# Reading a minibinder's interface with MORN repeat-containing protein 5

The starting design is a helical minibinder of 75 residues that rests its second and third helices against MORN repeat-containing protein 5 from Emiliania huxleyi. All structures and binding effects here are computed, and would need testing at the bench.

Target sequence: GERNEAGEAEGRGVCRYPDGAVYDGEWKADKKEGRGVYRFADGVVDSCFYKQSAPVGEGVRWLADGQRAWRLRNWHRVEEISLEEARQTAERLGLPLPSPLPGA

Starting design: MAEVIRRFRRLVRRMRGLERQGAPGTPTDAAEFRRSVNMFRDAFREGPNPEALRDILDEMQSTADEAEELVRAAQ

Helix 2 supplies most of the interface. Its Glu32 pairs with target Arg61 and Arg77, its Met39 lies among target rings, and its Glu46 reaches target Tyr17, Lys32 and Ser53. A loop leads into helix 3, which runs past target Ala54, Trp75 and His76. Each candidate is built on and compared with the baseline, the best design so far.

## The two helices and their connecting loop

What follows from p.Ala52Asp + p.Asp58Thr + p.Glu59Trp? Binder Ala52 rests on target Ala54, and Asp58 grazes target His76. Binder Glu59 lies against target Trp75, hydrogen-bonds to His76 and pairs with Arg77.

Result: The candidate ranks worse. It has no reliable modelled placement, so contacts cannot tell us which substitution is responsible.

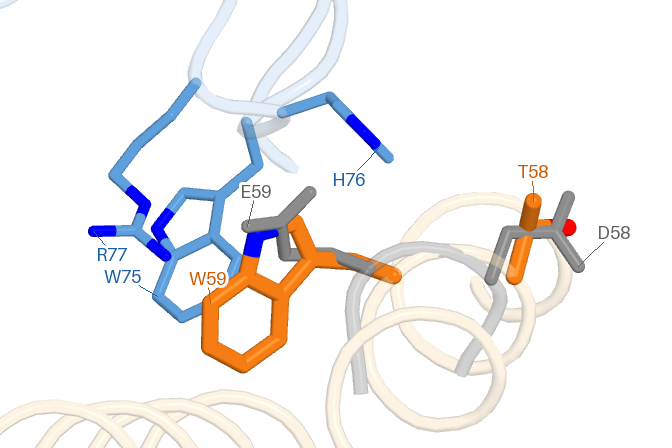
Binder p.Glu59Trp and p.Asp58Thr near target Trp75, His76 and Arg77, with old side chains gray, new ones orange and target residues blue. In every panel, a dashed line is a polar contact in that particular model; the text follows the consensus of the predictions, so the two can differ.

Binder Met39 nestles against target Tyr38, Pro55 and Trp75. How does p.Met39Arg fare?

Result: The ranking is essentially unchanged, and methionine stays. Arginine forms a salt bridge with target Asp46 and a hydrogen bond with Tyr50, but its closeness to the positive target Arg61 may offset those gains.

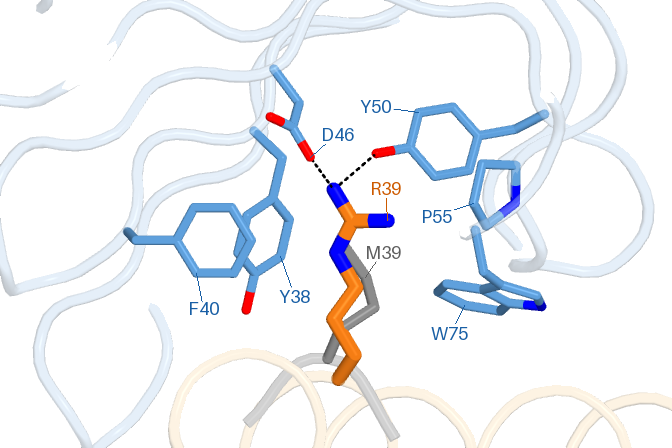
Binder p.Met39Arg among target Tyr38, Phe40, Asp46, Tyr50 and Trp75.

Pro48, in the binder's loop, makes no lasting contact with the target. What does p.Pro48Ala do?

Result: It is predicted to boost binding greatly and enters the baseline. Alanine only brushes target Lys31, Gln52 and Ser53, but binder Ala52 now meets target Gln52, and Ile56 meets target Ala54. Proline's ring restricts the backbone, so removing it may let the loop and helix 3 settle more comfortably.

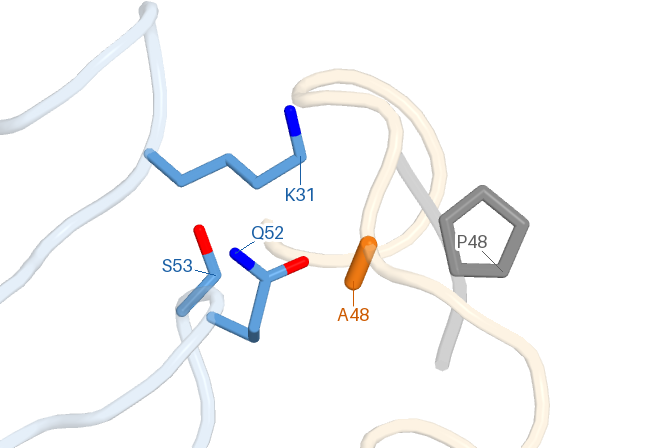
Binder p.Pro48Ala beside target Lys31, Gln52 and Ser53.

What about p.Thr28Phe + p.Glu46Arg + p.Ala48Val? Binder Thr28 has no regular partner, and Ala48 has only those light contacts. Binder Glu46 hydrogen-bonds to target Tyr17 and Ser53, leans on Trp27 and pairs with Lys32.

Result: This set ranks far worse, with no dependable bound arrangement. A positive charge facing target Lys32 is a plausible cause, though the substitutions are not separated.

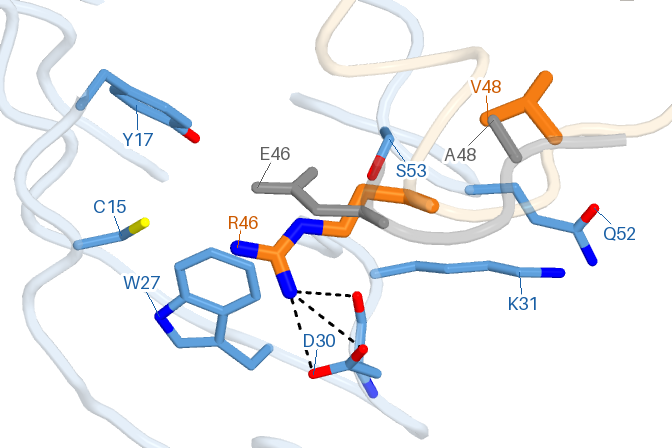
Binder p.Glu46Arg and p.Ala48Val near target Tyr17, Trp27, Lys31 and Ser53.

## Around the target's Trp75 and Tyr17

Binder Glu59 lies against target Trp75 and His76, hydrogen-bonding to the latter. Where does p.Glu59Val rank?

Result: It ranks far better and becomes the baseline. Valine keeps both ring contacts without the hydrogen bond. Elsewhere, binder Asn49 engages target Gln52, and Glu66 pairs with target Arg77. A compact nonpolar group probably suits these rings better than a carboxylate, which is costly to shield from water.

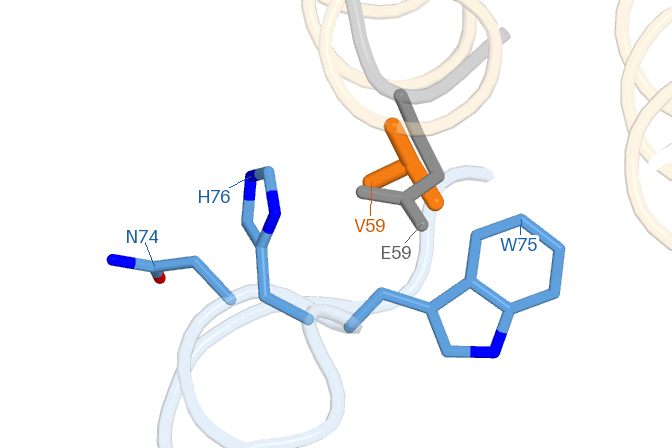
Binder p.Glu59Val beside target Asn74, Trp75 and His76.

What would you expect of p.Asn38Arg + p.Asp42Tyr + p.Val59Trp? Binder Asn38 hydrogen-bonds to target Asp19, and Val59 sits on target Trp75 and His76. Binder Asp42 touches target Tyr17 and hydrogen-bonds to Tyr38, close to the similarly charged Asp19.

Result: The combination is predicted to diminish binding sharply, despite new contacts. Binder Arg38 and Tyr42 both bond with target Asp19, while Trp59 extends to target Ala54, Pro55 and Asn74. The added bulk may disturb the overall fit, as binder Met39 loses target Tyr50 and Glu66 loses target Arg77.

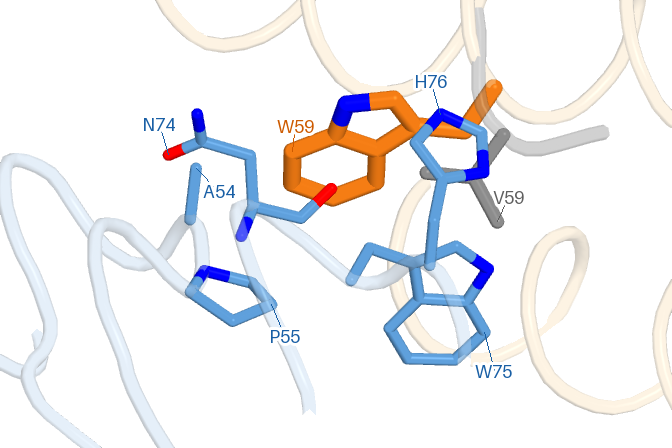
Binder p.Val59Trp among target Ala54, Pro55, Asn74, Trp75 and His76.

And p.Asp29Glu + p.Asp42Ala + p.Glu46Asp? Binder Asp29 scarcely reaches target Arg77, binder Asp42 sits by target Tyr17, Asp19 and Tyr38, and binder Glu46 holds target Tyr17, Trp27, Lys32 and Ser53.

Result: The candidate ranks better, and all three substitutions carry forward. Binder Glu29 forms a salt bridge with target Arg77, Ala42 fits against both target tyrosines, and binder Asp46 preserves the glutamate's polar bonds. Longer reach at 29 and less repulsion from target Asp19 could each help, but the credit cannot be divided.

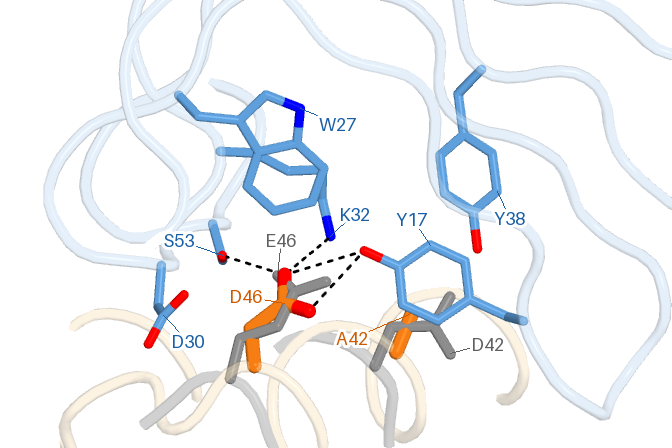
Binder p.Glu46Asp and p.Asp42Ala near target Tyr17, Lys32, Tyr38 and Ser53.

## The ends of helix 2 and the neighbouring helices

Binder Glu32 pairs with target Arg61 and Arg77, Ala43 rests on target Ser53, and Asn49 skims target Gln52. How does p.Glu32Tyr + p.Ala43Glu + p.Asn49Tyr compare?

Result: It ranks far worse and yields no trustworthy model of the complex. Poor fit of the larger rings or crowding at target Ser53 are possible reasons, but there are no contacts to check them against.

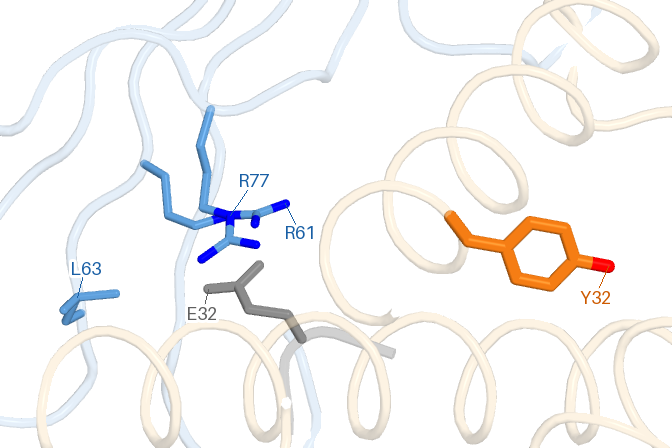
Binder p.Glu32Tyr, overlaid on the earlier design's pose, with target Arg61, Leu63 and Arg77.

What happens with p.Asp46Asn + p.Ile56Thr + p.Glu66Asp? Binder Asp46 bonds with target Tyr17, Lys32 and Ser53, binder Ile56 touches target Ala54, and binder Glu66 now lacks a stable partner.

Result: Together they are predicted to diminish binding markedly. Asparagine keeps hydrogen bonds but loses the salt bridge to target Lys32, while the other new side chains make only glancing contact. Both the missing charge and the looser packing may contribute.

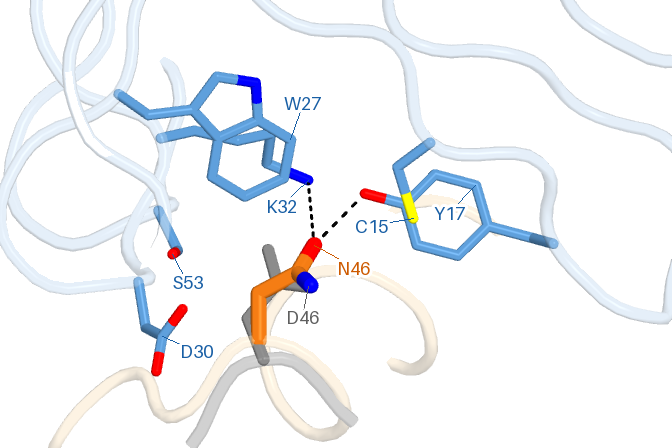
Binder p.Asp46Asn among target Tyr17, Trp27, Lys32 and Ser53.

Binder Glu29 forms a salt bridge with target Arg77. What is the effect of p.Glu29Ile?

Result: The ranking hardly moves, and the baseline stands. Isoleucine makes no persistent contact, which suggests that this salt bridge is worth little.

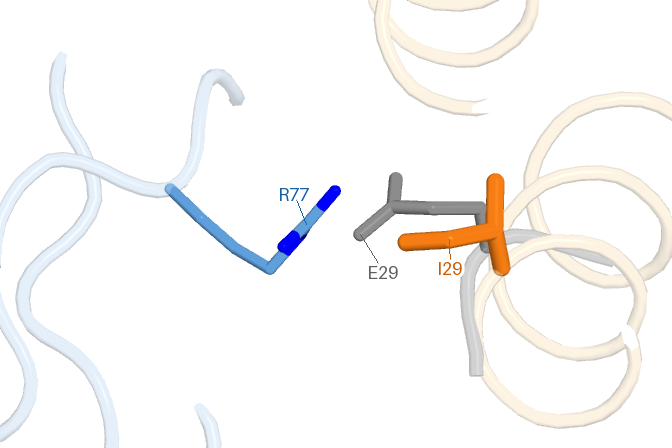
Binder p.Glu29Ile with target Arg77.

Gln21, on the binder's first helix, has no consistent target contact. How does p.Gln21Leu perform?

Result: It ranks about level and is not kept. Leucine finds no partner either, presumably because it lies outside the interface.

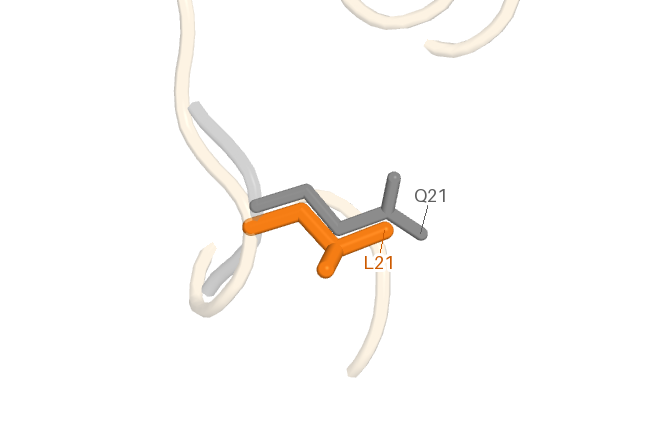
Binder p.Gln21Leu, with no target residue near enough to show.

What does p.Asp46Tyr bring? Binder Asp46 hydrogen-bonds to target Tyr17 and Ser53 and forms a salt bridge with target Lys32.

Result: This single substitution ranks far worse. Tyrosine lies against target Tyr17 and Pro18 but makes none of those polar bonds, and binder Ala43 and Ala52 lose their hold on target Ser53 and Gln52. A carboxylate can accept hydrogen bonds from both hydroxyls while balancing the lysine's charge, and ring packing appears to be a poor replacement.

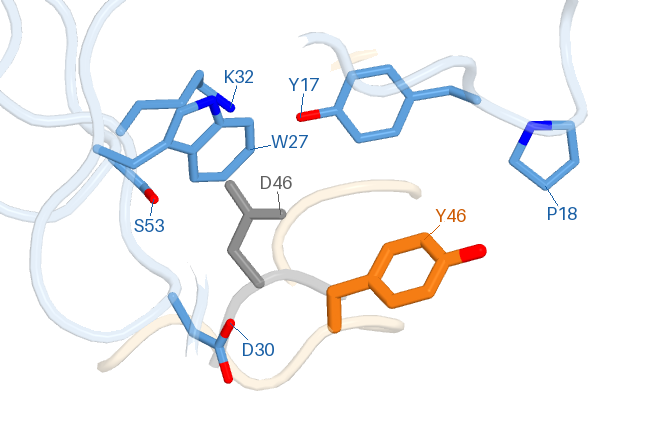
Binder p.Asp46Tyr among target Tyr17, Pro18, Lys32 and Ser53.

Binder Glu66, on helix 3, has no settled partner. What comes of p.Glu66Ile?

Result: Predicted binding stays much the same, so glutamate remains. Isoleucine just grazes target Arg77, probably too lightly to matter.

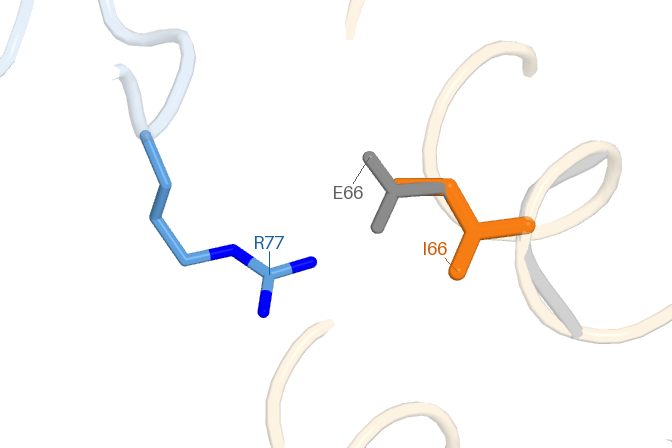
Binder p.Glu66Ile near target Arg77.

Binder Glu32 pairs with target Arg61 and Arg77. Where does p.Glu32Gln rank?

Result: It ranks roughly alongside the baseline, which is retained. Glutamine gives up both salt bridges, yet hydrogen-bonds to target Arg61 and still lies against Arg77. A polar side chain of similar shape seems sufficient here, even without the charge.

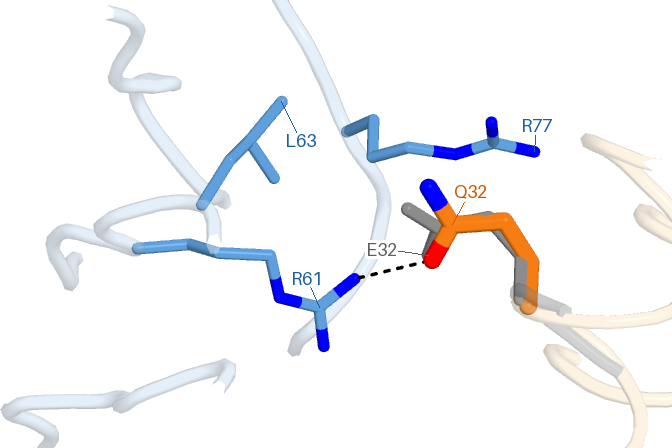
Binder p.Glu32Gln beside target Arg61, Leu63 and Arg77.

## The middle of helix 2

How does p.Glu29Asp + p.Met39Arg + p.Ala48Gly turn out? Binder Glu29 pairs with target Arg77, and binder Met39 sits among target Tyr38, Tyr50, Pro55 and Trp75. Binder Ala48 brushes target Lys31, Gln52 and Ser53.

Result: The set is predicted to diminish binding greatly. Arginine again bonds with target Asp46 and Tyr50, while binder Asp29 and Gly48 find no lasting partners. Binder Ser36, Ala43 and Asp46 each lose packing. Arginine at 39 was neutral in the starting design, and the bridge from 29 has seemed dispensable, so a loop made too flexible by glycine is a reasonable suspect. The combination itself could also be responsible.

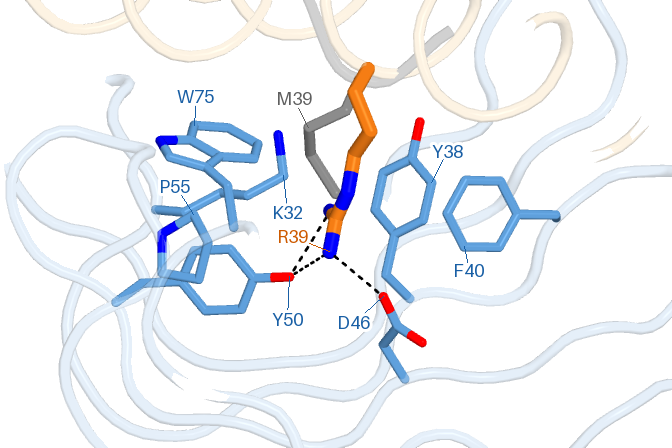
Binder p.Met39Arg with target Tyr38, Phe40, Asp46, Tyr50 and Trp75.

What do you make of p.Met39Tyr + p.Ala52Tyr + p.Val59Met? Binder Met39 occupies the same cluster of target rings, Ala52 touches target Gln52, and Val59 rests on target Trp75 and His76.

Result: The candidate ranks far worse. Binder Tyr39 reaches target Phe40 and hydrogen-bonds to Tyr50, binder Tyr52 shifts to target Ala54, and Met59 keeps valine's partners. Meanwhile binder Ala43 and Ile56 lose their packing on target Ser53 and Ala54. All three replacements are larger, and together they may prop the surfaces apart.

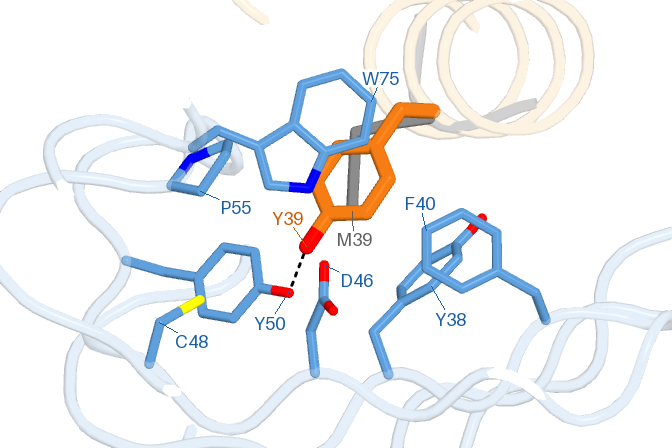
Binder p.Met39Tyr among target Tyr38, Phe40, Tyr50, Pro55 and Trp75.

Binder Met39 touches target Tyr38, Tyr50, Pro55 and Trp75. How does p.Met39Leu compare?

Result: Leucine ranks worse. It keeps the other partners but loses target Tyr50, although binder Glu32 and Arg35 gain contact with target Trp75. Methionine and arginine, both long and flexible, can reach that tyrosine, so the shorter, branched leucine probably fits the space less well.

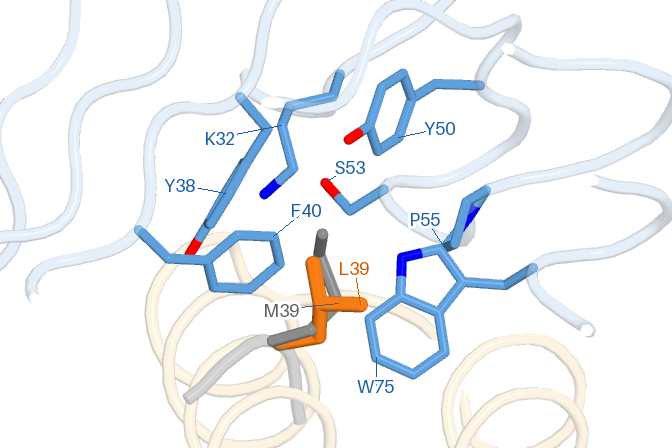
Binder p.Met39Leu among target Tyr38, Tyr50, Pro55 and Trp75.

## The whole interface

The best design overall carries p.Asp29Glu + p.Asp42Ala + p.Glu46Asp + p.Pro48Ala + p.Glu59Val. It ranks far better than the start, and its interface is predicted with confidence.

Final design: MAEVIRRFRRLVRRMRGLERQGAPGTPTEAAEFRRSVNMFRAAFRDGANPEALRDILDVMQSTADEAEELVRAAQ

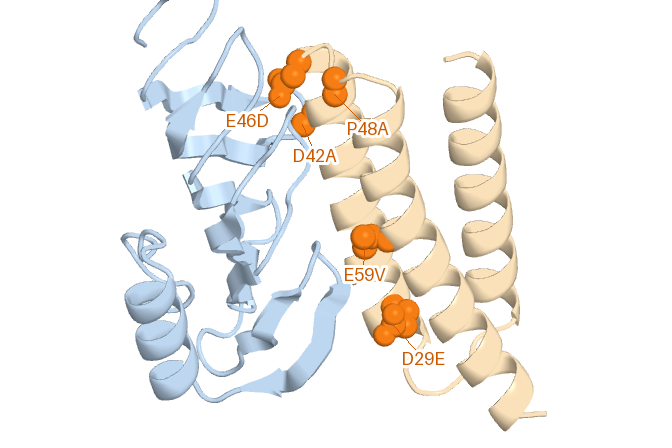
The final complex, with the target pale blue, the binder pale orange and side chains that differ from the start shown as orange spheres.

What does this target want from a binder? The predictions favor an acidic side chain at binder position 46, meeting target Tyr17, Lys32 and Ser53. At 39 they favor a long, flexible side chain such as methionine, and at 59 a compact nonpolar one such as valine against target Trp75 and His76. Alanine is strongly preferred to proline at loop position 48. Alanines at 42, 43 and 52 and isoleucine at 56 complete the modelled packing, though none is tested alone.

The charges at binder positions 29, 32 and 66 each appear dispensable, so a modelled salt bridge does not by itself show importance. The predictions argue against removing the acid at 46, shortening 39 to leucine, or enlarging several interface residues at once, even when the larger side chains add contacts.